Designing a minibinder against a Blastopirellula CBS domain protein

This site poses a problem of mixed chemistry. The target, a CBS domain-containing protein from Blastopirellula, presents a largely helical surface where leucines and isoleucines lie among arginines and acidic residues. A binder has to cover the greasy parts without stranding the charges beside them. All structures and binding changes here come from computation, not from experiment.

Target sequence: MICQACGATNFEGVDQCEACGQSLSQEMVPKSSVEAALRRDVIAQLPMRTPLTSSPDAPLGDVLTVLSTNAIGAVVITDDHHRPIGIFSERDALLRLGPDYRDHLSTPISHFMTPDPQSVDKNTPITFAVHQMDVGHYRHLPVVDDEGRVKAVISIRDLLRYLTDRIAEAELSG

Starting binder, 63 residues in three helices: MSKNRTPEEIFEVFLNESKELIEEIEKSEYFDGEEIRKIVKLAKKEDDEVADNPVIRRLRRRR

Here is the predicted structure of the unmutated complex.
Amino acid sequence: MICQACGATNFEGVDQCEACGQSLSQEMVPKSSVEAALRRDVIAQLPMRTPLTSSPDAPLGDVLTVLSTNAIGAVVITDDHHRPIGIFSERDALLRLGPDYRDHLSTPISHFMTPDPQSVDKNTPITFAVHQMDVGHYRHLPVVDDEGRVKAVISIRDLLRYLTDRIAEAELSG
Amino acid sequence: MSKNRTPEEIFEVFLNESKELIEEIEKSEYFDGEEIRKIVKLAKKEDDEVADNPVIRRLRRRR
């Protein structure tokens, strides 16, 4: 049987994927319409905004300004073909920058970014994206089109917003 | 003097937003499914991994 979260092949009858730990019980008894939506929906249903992007040569100071003034917690660093080559998040700003960061405001963001981020596309199941975030690859995932070009970025906060939206919808539907 | 937030202040804004969303979800009668709990647990794990950072602890004490 094929794990729906990671694609690994498992022997019939195992209750957890041997590669990723995902439940394989095949019994999907959603507790609510919110759980049912979450198990059914794809990335395209997340509340996404136009991604913040930057070249690898952009100064650290400019990237910090962009993060300071926007509700999106990451900047995707792209190559000349708009493909993701790195990511720099609010978490990276806290953990990778030392107390002397002001001495580096002119340094290219490529020196501080997390290189080679894991990406997804708009048709990727939300549960797959949650799995990727859970196994610790990245806290943000660029969303790319068929040519590998960045169209959005998703985060744990976007998942939380999705849930609040679904809860509000369920309360109205009765 | 720059009017931009420090890296710590930038992170704190997003941390606070996450906490507010988690509280709203956990209060809901719909907070009962396996996948919903995974998302909330993942969000809380991110906060916990940073909570012991010495800089963040100092910011919280300076209120």

Each step alters the reference, meaning the best design so far, and is compared with it. Residues belong to the binder unless assigned to the target.

1. What does L21I+S28M do to the first helix and the following loop? Result: predicted affinity decreases sharply. In the reference, L21 rests against target L160 and R161, and S28 against target I167. The variant cannot be placed reliably, so it is unclear whether the branched isoleucine, the longer methionine or both are responsible.

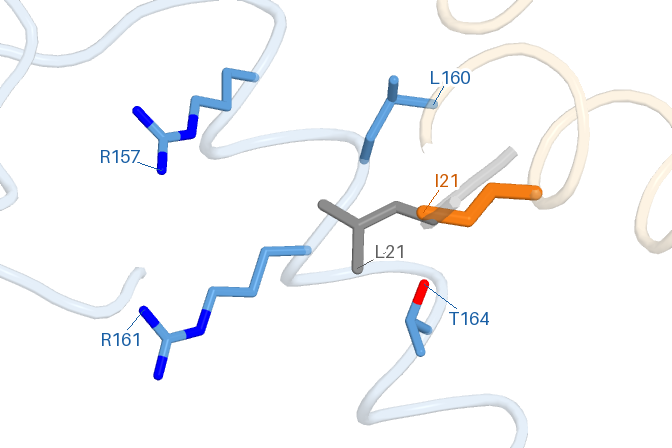
L21I near target R157, L160, R161 and T164, with the old side chain gray, the new one orange and target residues blue. Dashes in these pictures mark polar contacts in a single prediction; some don't hold up in repeat predictions, and the text doesn't count them.

2. How does E34D, a shorter acid in the second helix, fare? Result: predicted affinity is essentially unchanged. Both residues hydrogen-bond to target E35 through their backbone, an interaction that need not depend on side-chain length.

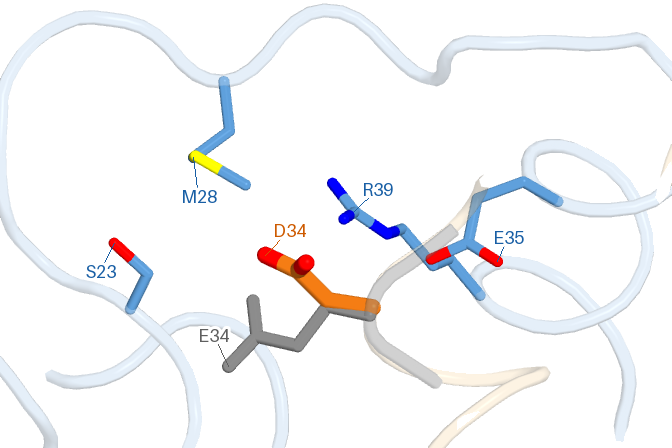
E34D with target M28, E35 and R39.

3. What about the same shortening farther along, E46D? Result: the variant is expected to bind about as well as the reference. E46 lies against target R139 and I156, close to the like charge of target E90. Aspartate avoids that repulsion and forms salt bridges with target R91 and R139. The contacts look better, and do not explain the flat outcome.

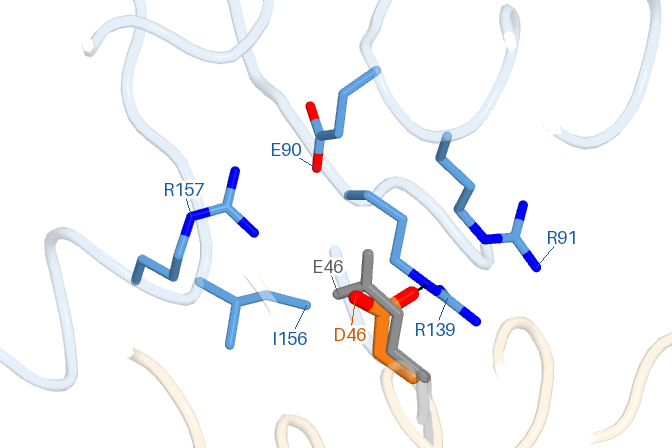
E46D among target E90, R91, R139 and I156.

4. Does V50L, near the end of the second helix, make a difference? Result: predicted affinity holds level. Valine only grazes target R91 and L94, while leucine reaches target L95, a contact that apparently adds little. The starting design remains the reference.

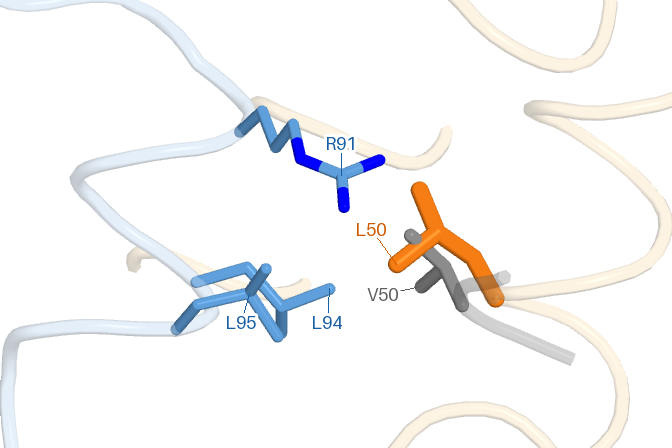
V50L beside target R91, L94 and L95.

5. What follows from removing a carbon with I39V? Result: there is no appreciable change in predicted affinity. Isoleucine sits among target L38, V130, L159 and L163. Valine retains target V130 and L163, which seems to be enough hydrophobic contact here.

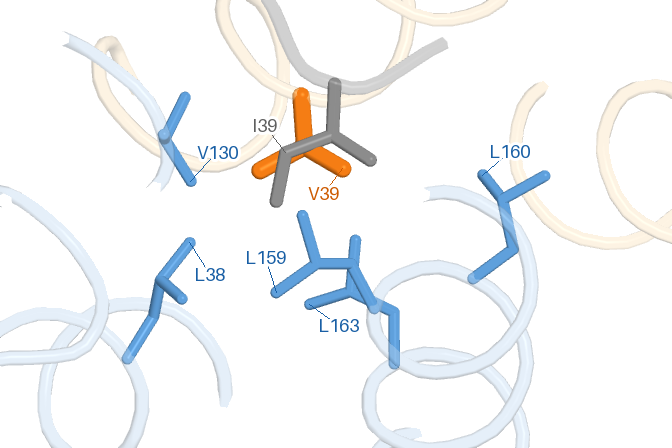
I39V among target L38, V130, L159 and L163.

6. How does the first helix respond to L21H+I25P? Result: this is expected to be a far weaker binder, and it has no dependable modelled position. L21 and I25 together cover target L160, with I25 extending to target L163, T164 and I167. Histidine is more polar than leucine and proline disrupts helical hydrogen bonding, so either could be at fault.

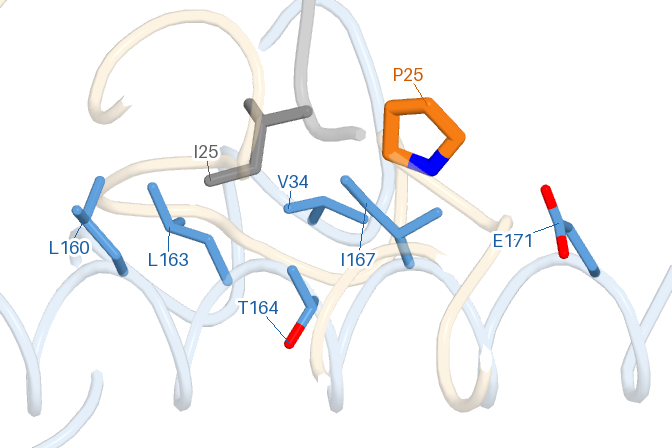
I25P laid onto the earlier design's pose, near target L160, L163, T164 and I167.

7. What happens when L42K puts a charge in the second helix? Result: predicted affinity falls steeply. Leucine contacts target M133, D134 and I156. Lysine might in principle pair with the aspartate, but no trustworthy arrangement emerges. The likely cost is burying a charge against the target's methionine and isoleucine.

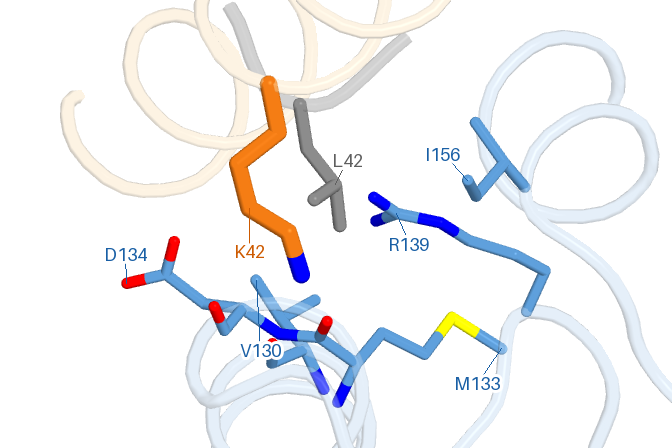
L42K laid onto the earlier design's pose, near target M133, D134 and I156.

8. What does E8F+I10V do early in the first helix? Result: predicted affinity increases, and this variant becomes the reference. E8 touches only target L94, whereas phenylalanine spans target A93, L94 and Y101, a plausible home for a nonpolar ring. The smaller V10 keeps target S68 and trades target L67 and E90 for A71. Nearby, P7 shifts toward target L64. The ring is an appealing explanation, but the two substitutions cannot be credited separately.

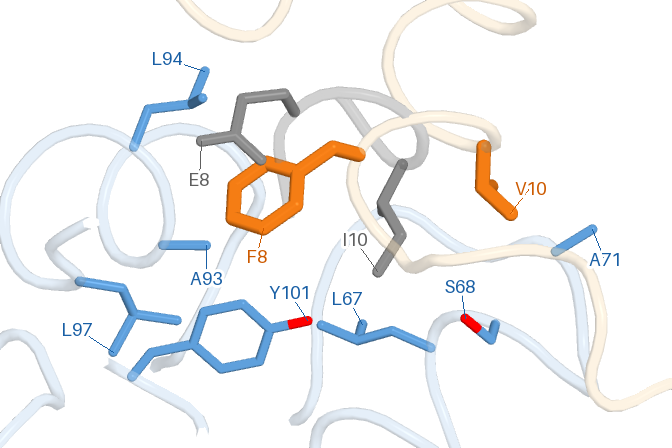
E8F+I10V with target L67, S68, A71, A93, L94 and Y101.

9. How does an aromatic side chain behave in L21Y? Result: predicted affinity stays about the same. Tyrosine keeps leucine's contacts with target L160 and R161 and adds target T164, while E17 loses its salt bridge to target R161. There appears to be room for a ring, without a net benefit.

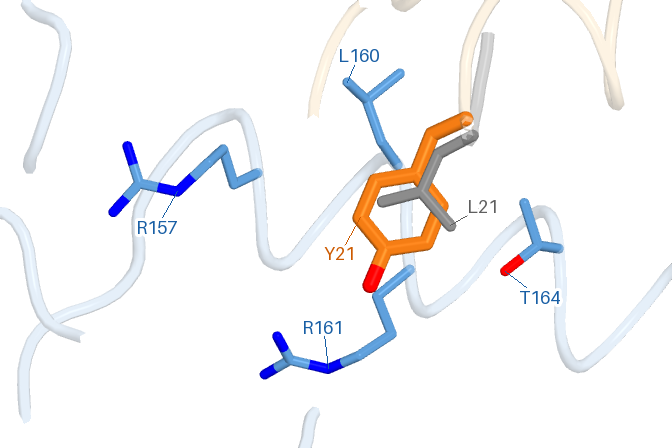
L21Y against target L160, R161 and T164.

10. What is the effect of E34K+A43G in the second helix? Result: a much weaker binder is expected. In the current reference, E34 forms a salt bridge with target R39, which lysine loses while keeping the backbone bond to target E35. Glycine gives up alanine's contact with target L160 and tends to loosen helices. Both changes could contribute.

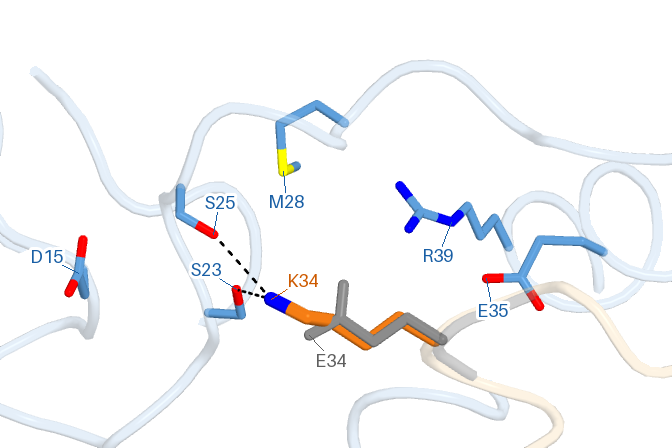
E34K near target M28, E35 and R39.

11. Does the sign of the charge matter in D47R? Result: predicted affinity decreases. D47 pairs with target R139, but arginine finds no lasting partner. E49 picks up a salt bridge to that target arginine, apparently without making up for the reversed charge.

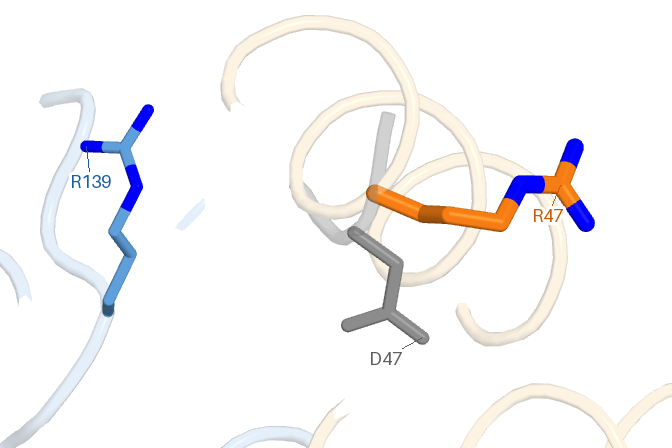
D47R beside target R139.

12. What does the added hydroxyl of F8Y do? Result: the variant is expected to be a weaker binder. Tyrosine keeps target L94 but loses phenylalanine's contacts with target A93 and Y101. Like the original glutamate, it has a polar tip and reaches only the leucine, suggesting that this patch prefers a wholly nonpolar group.

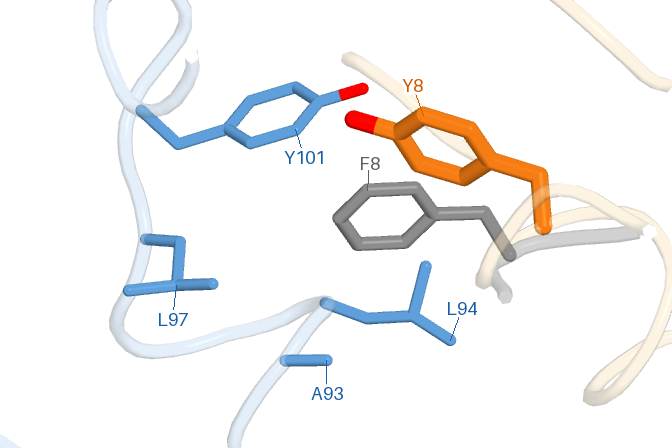
F8Y with target A93, L94, L97 and Y101.

13. How do the two methionines of F11M+E46M fare? Result: predicted affinity barely moves. M11 stays against target E90 and exchanges target A93 for L94. M46 leaves target I156, lies along target H137, Y138 and R139, and preserves the backbone bond to the last of these. Neither the ring nor the acid seems essential, though opposing effects could cancel.

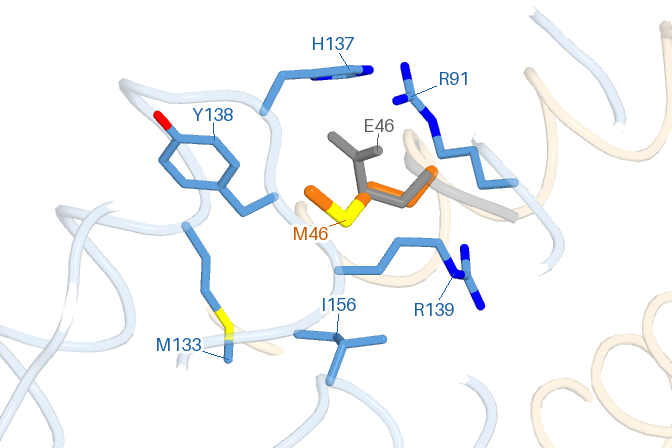
E46M near target H137, Y138, R139 and I156.

14. What comes of F14Y+D32N? Result: predicted affinity decreases. F14 lies against target A71, I72, G73 and R157. Tyrosine leaves the A71 to G73 loop, contacts target E90 and hydrogen-bonds to target R139. Position 32 only brushes target K31 and S32 in either form, so the displaced ring is the likelier cause, though it is not tested alone.

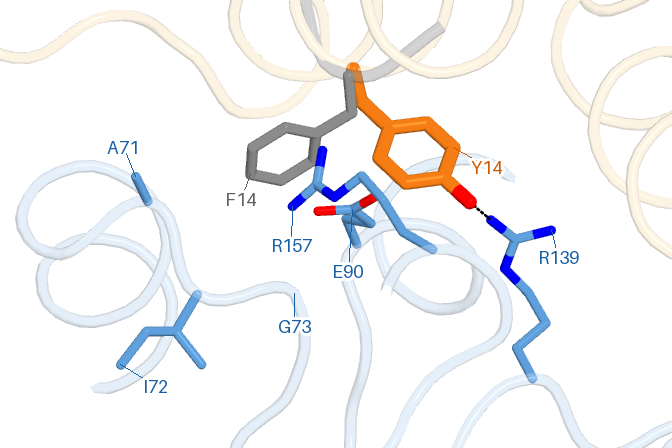
F14Y among target A71, I72, G73, E90, R139 and R157.

15. What does K38Y do at a position with no persistent target contact? Result: predicted affinity drops substantially. Tyrosine touches target V130 and hydrogen-bonds to target D134, but the backbone bonds from I36 to target E35 and from E46 to target R139 disappear. The bulky ring may shift the second helix out of its seat.

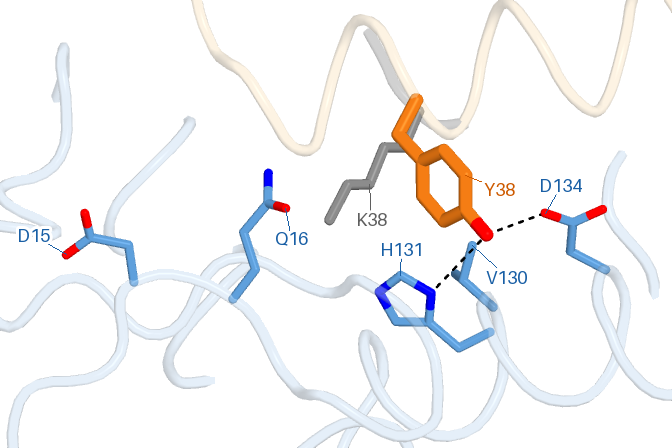
K38Y near target V130, H131 and D134.

16. How much does the carbon removed by I36V matter? Result: expected binding is comparable to that of the reference. Valine loses isoleucine's packing against target V34 and E35, yet keeps target L163 and the backbone bond to target E35. These may be the more important interactions.

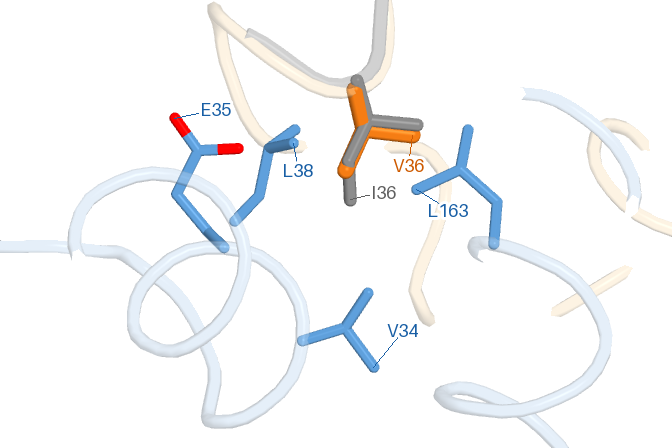
I36V with target V34, E35, L38 and L163.

17. What happens with two new rings, P7F+K45Y? Result: the design is expected to be a far weaker binder. F7 adds target A93 to proline's contact with target L64, while F11 loses that alanine. Y45 leans on target R139, giving up lysine's salt bridge to target D134. Crowding in the first helix or the missing charge pair could explain the loss.

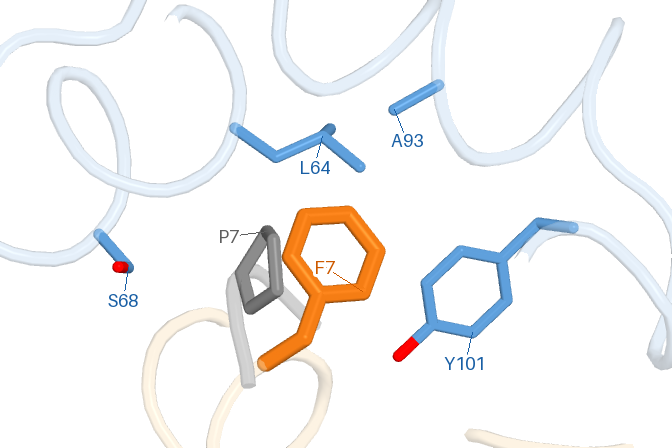
P7F near target L64, S68, A93 and Y101.

18. How does tyrosine at 14 behave in F14Y+K45G? Result: predicted affinity decreases greatly. Y14 now hydrogen-bonds to the backbone of target N70 but again loses target I72 and G73. Glycine removes the salt bridge to target D134 and may destabilize the helix. The drop exceeds that in step 14, which hints at a role for K45 without isolating it.

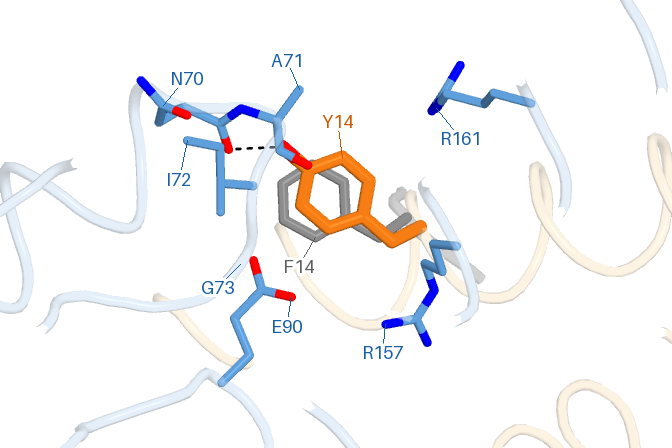
F14Y with target N70, A71, I72, G73, E90 and R157.

19. What does V50L do now that F8 and V10 are present? Result: predicted affinity increases, and the substitution is kept. Valine touches target L94 alone, while leucine also reaches target E90, R91 and R139, whose side-chain carbons offer packing surface. The same substitution is neutral in step 4, so the changes in the first helix probably let leucine settle differently.

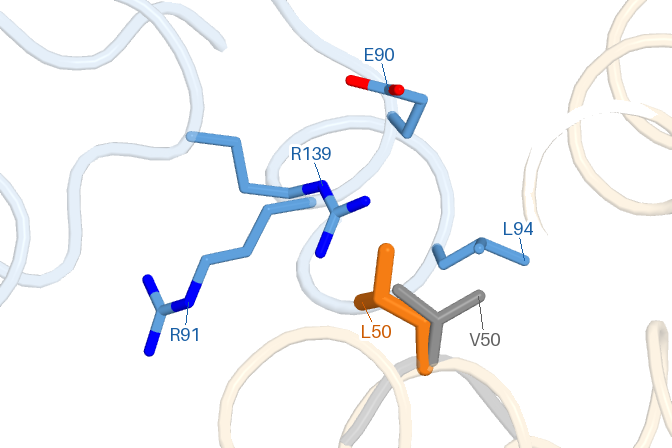
V50L among target E90, R91, L94 and R139.

The best design overall carries E8F+I10V+V50L. It is expected to be a much stronger binder than the start, and its interface is modelled with confidence.

Final sequence: MSKNRTPFEVFEVFLNESKELIEEIEKSEYFDGEEIRKIVKLAKKEDDELADNPVIRRLRRRR

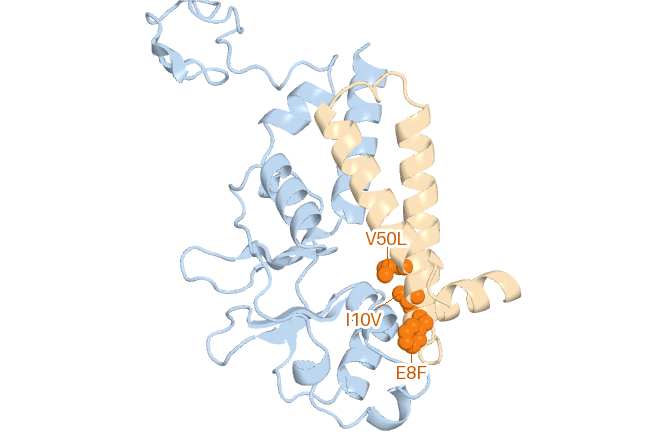
The final complex, with the target pale blue, the binder pale orange and the side chains that differ from the start as orange spheres.

What does this target want? The predictions favor nonpolar coverage around target L94, supplied by F8, F11 and L50, with V10 nearby against target S68 and A71. Phenylalanine is preferred over tyrosine at 8, and probably at 14, where it covers the target's A71 to G73 loop. L21, I25, I36, I39 and A43 cover the hydrophobic stretch around target L160 and L163, and L42 meets target M133 and I156. Valine is tolerated at 36 or 39, as is tyrosine at 21.

Around this core, the predictions favor complementary charges. D47 opposite target R139 has the most direct support. E34 opposite target R39 and K45 opposite target D134 also look worth keeping, though their charges are removed only alongside other changes. Position 46 is more permissive.

The models argue against lysine at 42, arginine at 47 and tyrosine at 38, and more tentatively against glycine or proline within the contacting helices. A new contact is not enough by itself, since several variants gain a hydrogen bond while losing predicted affinity.